Engineer: The target is a GIY-YIG nuclease family protein from Spongiibacteraceae, possibly just one domain of it. The site spans strands, loops and neighbouring helices, and the binder is a nanobody.

Target sequence: MTTDTRPWWVYVLLCRDGRTYTGMALNVEARYEAHLSGRGSLFTRINKPVCIVGARQFNTRTEAHREELALKKAGRYWVRRWCRTNPYTQLSSS

Starting nanobody: QVQLVESGGGLVQPGGRLRLSCAASGFTFSNAGMQWYRQSPGTERELVAAIGGNGRYTDYGDSVKGRFTISRDNAKTTVYLEMNSLKPEDTATYYCSALNLFGKYWGRGTQVTVSS

Backbone model:
Amino acid sequence: MTTDTRPWWVYVLLCRDGRTYTGMALNVEARYEAHLSGRGSLFTRINKPVCIVGARQFNTRTEAHREELALKKAGRYWVRRWCRTNPYTQLSSS
Amino acid sequence: QVQLVESGGGLVQPGGRLRLSCAASGFTFSNAGMQWYRQSPGTERELVAAIGGNGRYTDYGDSVKGRFTISRDNAKTTVYLEMNSLKPEDTATYYCSALNLFGKYWGRGTQVTVSS
């Protein structure tokens, strides 16, 4: 069994200097917390993320991974457009 | 059109307290990091406090840690700065700022004066 049908997400973070970070995860908010604690990546450890600005769920891990790779290769303009078409709506959890 | 409107500034004695508010409109509030900056005449603007979109990330300038608290209410699209144990060196114009995908935006500022 090689097809992963769990609800994989591709997500985009806005960081303190205005640059973005793209990743994938089963739980976007849990992954964001990992980035905040320095357990996510070197990029976000140096340049702390301030919010999740885009997210999109995929049917398979393979589809999510393909999209993640495309976004990582994309320029700033395409990433911003992607986030506008795939906005992250954050529910208040206070 | 992005708008950031600060309020709550004023004159207070040393050791006093103030609460600043910043009402935001014209953008998706939860998709923006919010900050407070301050500036005294002849100095550069300096970061006072920052808060992430969901309120879990916060950061403070060294000179205000333990005295100031940033918070946000996403339902009211408002960010706050609680200022306690105020000192004369806290005297400045305080600016609300937002950082989103499209840029960084500023309010007009509110004056805080700490003097006996």

Analyst: Every structure and binding verdict here comes from computation, not measurement. Numbering is sequential along each chain, with no antibody scheme. Each round changes the best design so far, the template.

Engineer: We begin with p.Tyr57Leu in CDR2. The tyrosine hydrogen-bonds to target Arg16 and rests against Leu36, Lys48 and Val50. What happens?

Analyst: The change is predicted to diminish binding. Leucine keeps only the Leu36 contact, probably because it lacks the ring's reach and the hydroxyl.

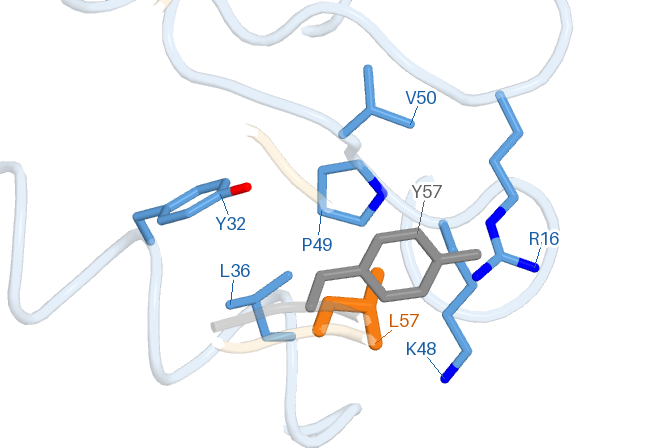
The p.Tyr57Leu change, with the old side chain gray, the new one orange, and target residues including Arg16, Leu36 and Val50 blue. Only one of the repeated predictions is pictured each time, with dashes for its possible hydrogen bonds; the text follows the consensus of the predictions, so the two can differ.

Engineer: What about p.Gly53Lys in CDR2? The glycine makes a backbone-to-backbone hydrogen bond with target Val50.

Analyst: That variant is predicted to bind far more weakly. No reliable pose emerges; with the backbones so close, there may be no room for a side chain.

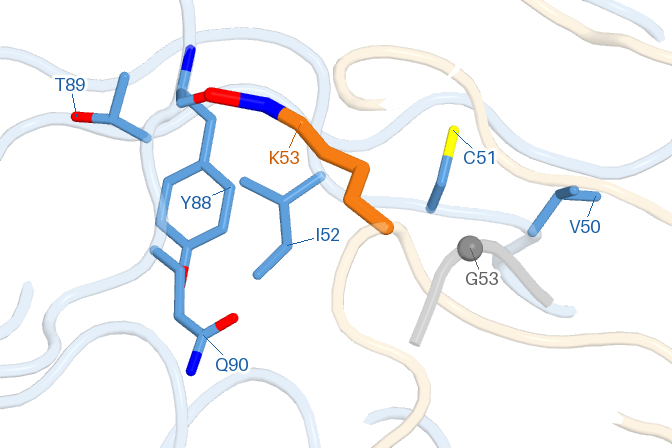
The p.Gly53Lys change beside target Val50, Cys51 and Ile52.

Engineer: In CDR3, Leu99 lies against target Arg16. How does p.Leu99Met fare?

Analyst: It is predicted to be harmful. Methionine touches target Leu14 and Val50 as well as Arg16, so the contacts don't explain the loss.

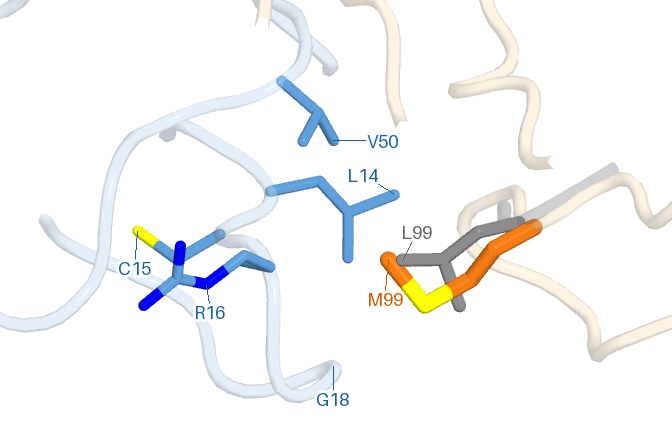
The p.Leu99Met change with target Leu14, Arg16 and Val50.

Engineer: And p.Leu101His? This CDR3 leucine nestles against target Val53, Arg80 and Cys83, with a backbone hydrogen bond to Arg80.

Analyst: It is predicted to diminish binding sharply. The complex cannot be modelled with confidence. A polar ring probably suits this largely nonpolar patch poorly.

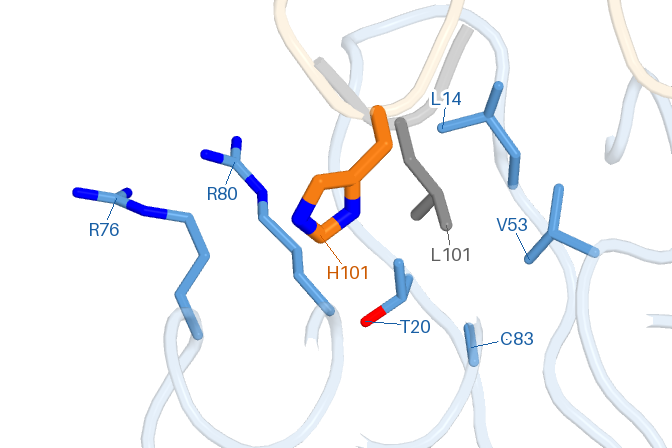
The p.Leu101His variant laid onto the earlier pose, near target Val53, Arg80 and Cys83.

Engineer: Back at Leu99, next to target Arg16, what does p.Leu99Lys do?

Analyst: It is predicted to be very harmful. The binder's placement becomes uncertain, perhaps because lysine brings a positive charge up to the arginine.

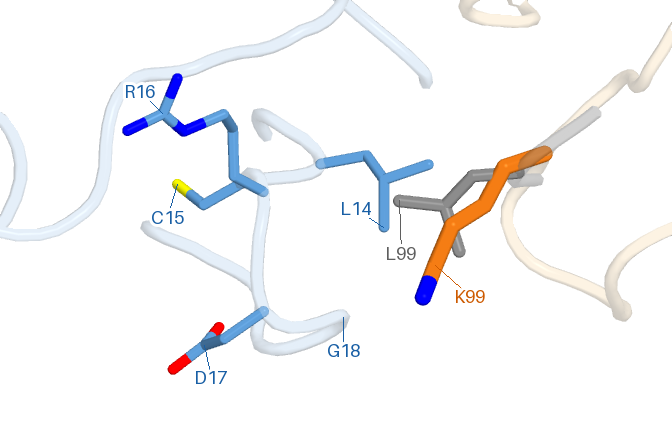
The p.Leu99Lys change near target Arg16, Asp17 and Gly18.

Engineer: In CDR1, Ala32 only grazes target Cys51. What comes of p.Ala32Leu?

Analyst: The design is predicted to bind much more weakly, so the starting nanobody remains the template. The new leucine finds no steady target contact, although binder Leu99 gains one with target Leu14. The extra bulk may disturb the loop.

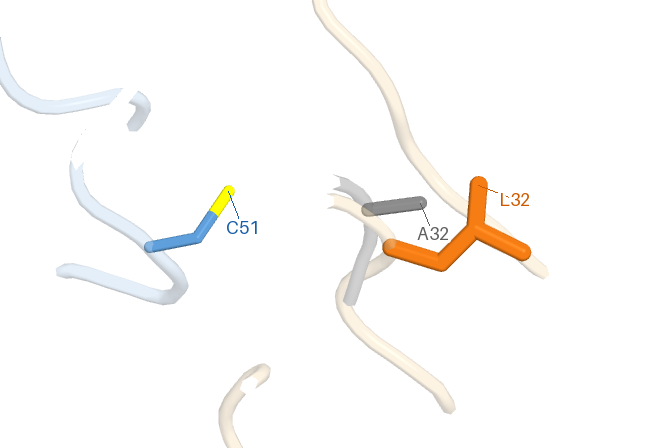
The p.Ala32Leu change beside target Cys51.

Engineer: Its neighbour Asn31 brushes target Leu14, Cys51, Ile52, Val53 and Tyr88. How about p.Asn31Phe?

Analyst: This is predicted to boost binding, and it enters the template. Phenylalanine settles against target Val53, Pro87 and Tyr88. Covering that hydrophobic surface probably outweighs the packing lost between binder Arg56 and target Glu33.

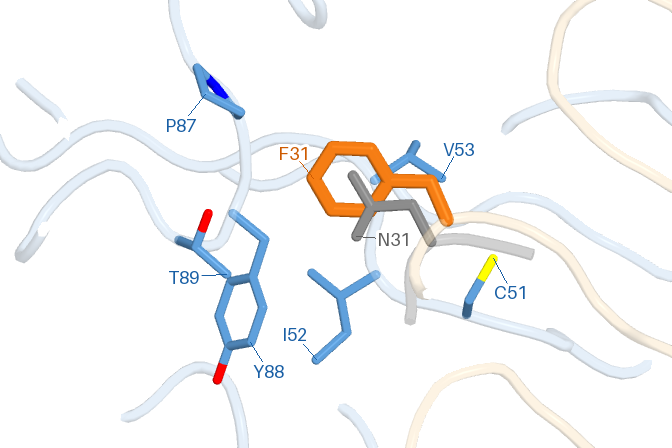
The p.Asn31Phe change with target Val53, Pro87 and Tyr88.

Engineer: In this template, Asn54 of CDR2 just skims target Tyr32. What does p.Asn54Asp do?

Analyst: It is predicted to be helpful and is carried forward. Aspartate makes only glancing contact with target Tyr32 and Gln90, but binder Arg56 now leans on Tyr32. The benefit may be indirect, through positioning that arginine.

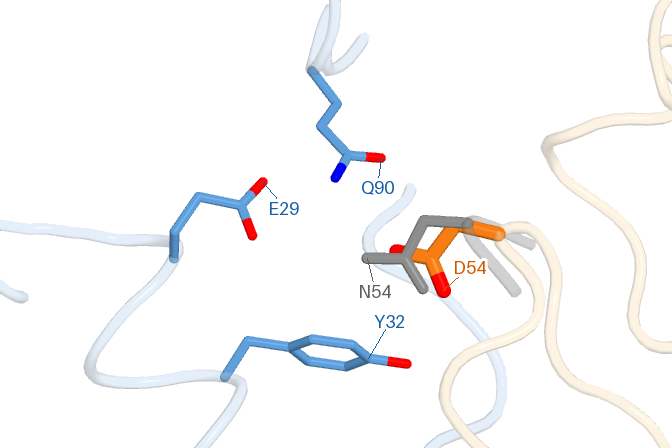
The p.Asn54Asp change near target Glu29, Tyr32 and Gln90.

Engineer: Next is p.Leu101Lys. The leucine now contacts target Val53 and Cys83 and keeps its backbone bond to Arg80. The result?

Analyst: It is predicted to diminish binding greatly. There is no dependable pose, plausibly because a positive charge lands on nonpolar surface close to target arginines.

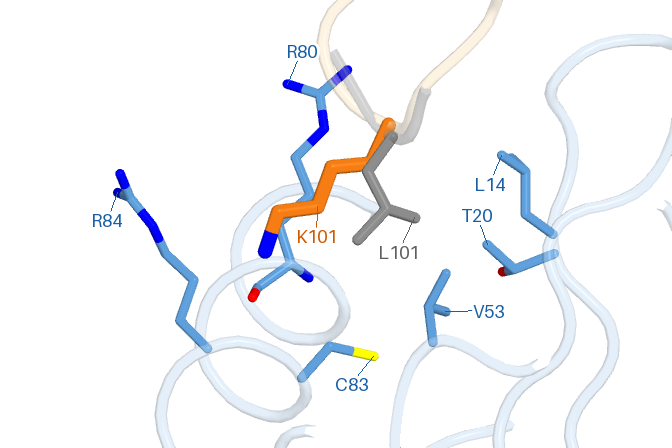
The p.Leu101Lys variant superimposed on the earlier pose, with target Val53, Arg80 and Cys83.

Engineer: What of p.Gly53Thr, at the glycine whose backbone pairs with target Val50?

Analyst: The variant is predicted to bind far more weakly. No trustworthy arrangement appears. Threonine is smaller than lysine and uncharged, which suggests that the problem here is space or backbone shape.

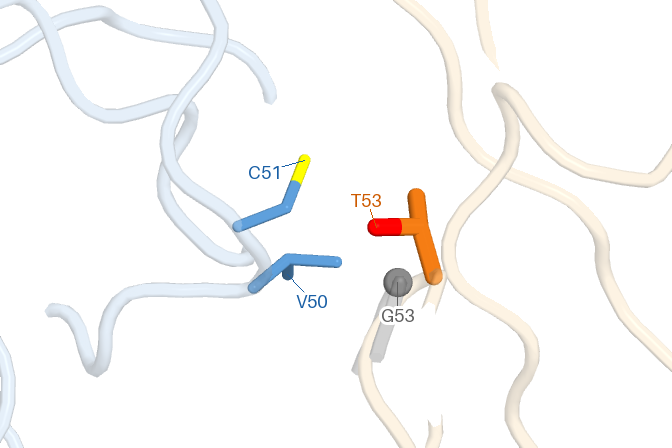
The p.Gly53Thr change beside target Val50 and Cys51.

Engineer: Phe102 in CDR3 rests on target Arg80 and Arg84. How does the round with p.Phe102Leu go?

Analyst: It is predicted to be harmless but no gain, so phenylalanine stays. Leucine only grazes Arg80, implying that the ring's contacts contribute little.

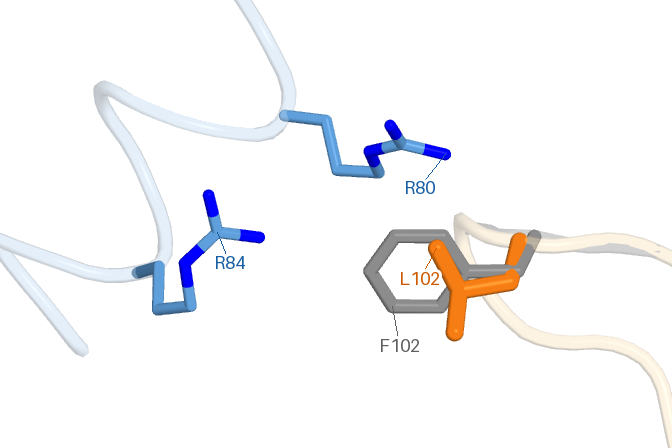
The p.Phe102Leu change with target Arg80 and Arg84.

Engineer: And p.Tyr57Trp? The tyrosine currently hydrogen-bonds to target Arg16 and lies against Lys48 and Val50.

Analyst: The design is predicted to bind about as tightly, and the template keeps tyrosine. Tryptophan contacts all three and hydrogen-bonds to the backbone of target Pro49, while binder Asp59 gains packing against Arg16. Either large aromatic with a hydrogen-bond donor seems to serve.

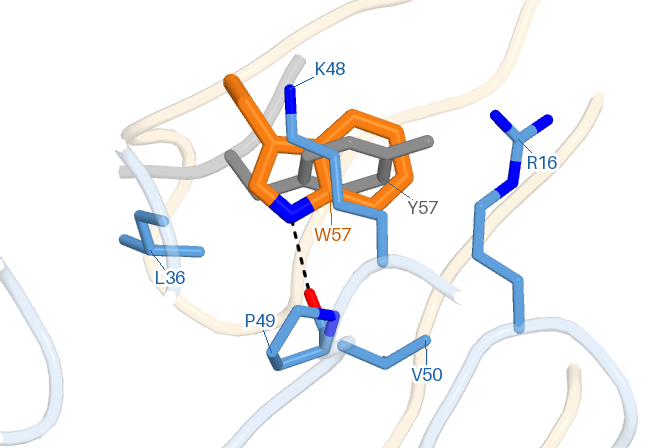
The p.Tyr57Trp change among target Arg16, Lys48, Pro49 and Val50.

Engineer: What happens with p.Leu101Tyr, replacing the leucine against target Val53 and Cys83?

Analyst: It is predicted to be strongly harmful. The binder cannot be placed reliably. Like histidine and lysine, tyrosine adds polarity and alters shape where a compact hydrophobic group seems to fit.

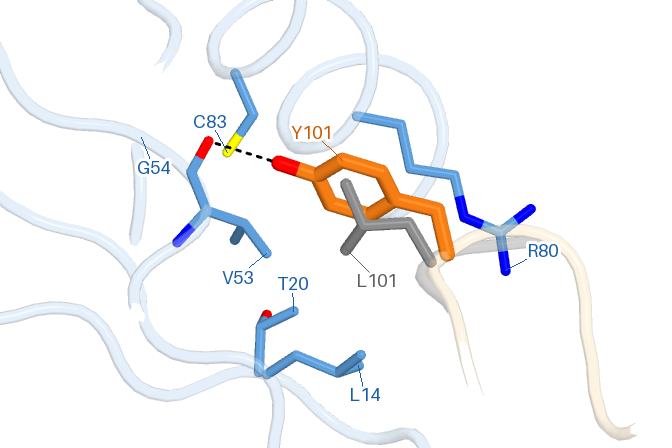
The p.Leu101Tyr variant overlaid on the earlier pose, near target Val53, Arg80 and Cys83.

Engineer: Gly33 in CDR1 scarcely meets target Val50. What follows from p.Gly33Tyr?

Analyst: This design is predicted to bind more tightly and becomes the template. The ring lies against target Arg16 and Val50. Binder Asp59 loses its salt bridge to Arg16, and binder Leu99 its contact there, so the new packing apparently more than compensates.

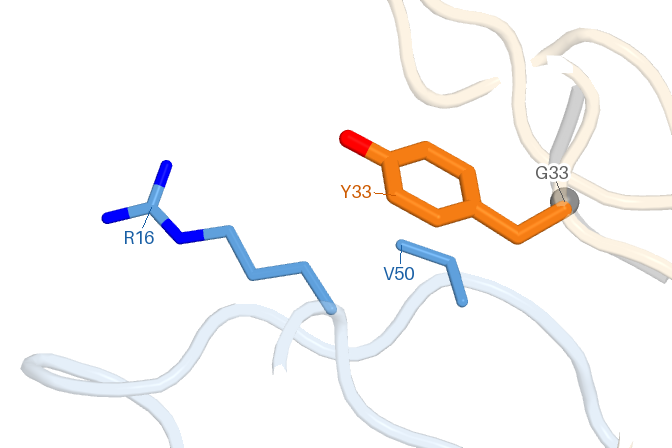
The p.Gly33Tyr change with target Arg16 and Val50.

Engineer: How about p.Gly53Arg, where the binder's backbone still bonds to target Val50?

Analyst: It is predicted to diminish binding severely. No convincing pose results; as with lysine and threonine, the side chain probably obstructs the backbone pairing.

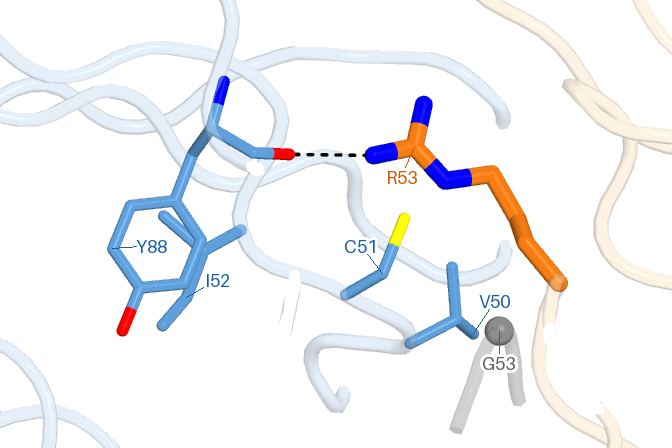
The p.Gly53Arg change near target Val50, Cys51 and Ile52.

Engineer: Then p.Tyr33Arg replaces the ring lying on target Arg16 and Val50. With what effect?

Analyst: It is predicted to be very harmful, so tyrosine stays. Arginine touches Val50 and hydrogen-bonds to the backbone of Arg16, but binder Tyr57 loses its own bond to Arg16. That loss and the neighbouring positive charges may both matter.

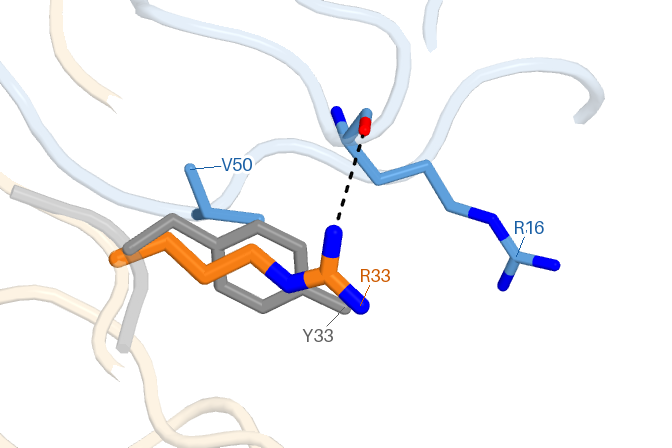
The p.Tyr33Arg change beside target Arg16 and Val50.

Engineer: What does p.Leu101Lys do in the present template, where leucine still meets target Val53 and Cys83?

Analyst: Again the variant is predicted to bind far more weakly. Its pose is unresolved, suggesting that binder Tyr33 cannot offset a charge in this patch.

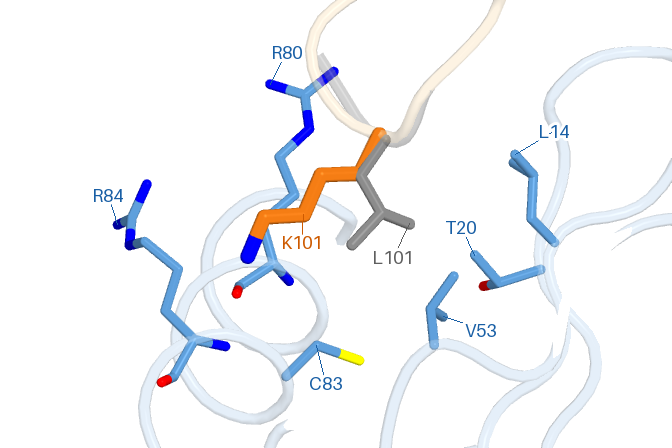
The p.Leu101Lys variant placed on the earlier pose, with target Val53, Cys83 and Arg84.

Engineer: Which design comes out best overall?

Analyst: The one carrying p.Asn31Phe + p.Gly33Tyr + p.Asn54Asp. It is predicted to bind far more tightly than the start, with a confidently modelled interface.

Final nanobody: QVQLVESGGGLVQPGGRLRLSCAASGFTFSFAYMQWYRQSPGTERELVAAIGGDGRYTDYGDSVKGRFTISRDNAKTTVYLEMNSLKPEDTATYYCSALNLFGKYWGRGTQVTVSS

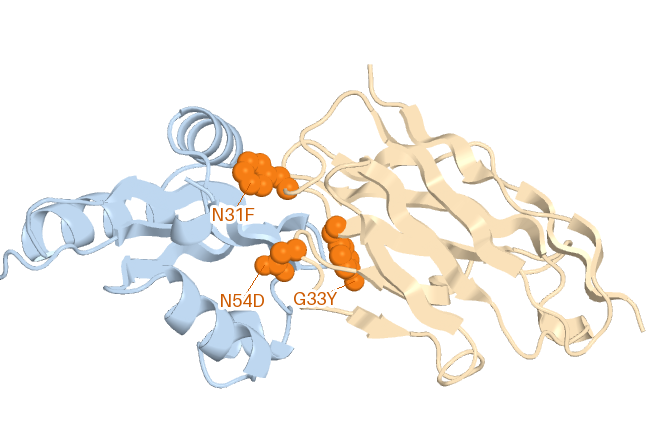
The whole final complex, target pale blue and binder pale orange, with the side chains that differ from the start as orange spheres.

Engineer: So what does this target want from a binder?

Analyst: The predictions favor aromatic rings in CDR1: Phe31 over target Val53, Pro87 and Tyr88, and Tyr33 against target Arg16 and Val50. In CDR2 they favor Gly53 for backbone pairing with target Val50, aspartate at 54, and tyrosine or tryptophan at 57. Binder Arg56 forms modelled salt bridges with target Glu29 and Glu33, though no round tests it directly. In CDR3 they favor leucine at 101, against target Val53 and Cys83, and at 99, while 102 accepts phenylalanine or leucine.

They argue against replacing Gly53, adding bulk at 32, or putting polar side chains at 101. They also disfavor positive charge at binder positions 33, 99 and 101, probably because each lies near a target arginine.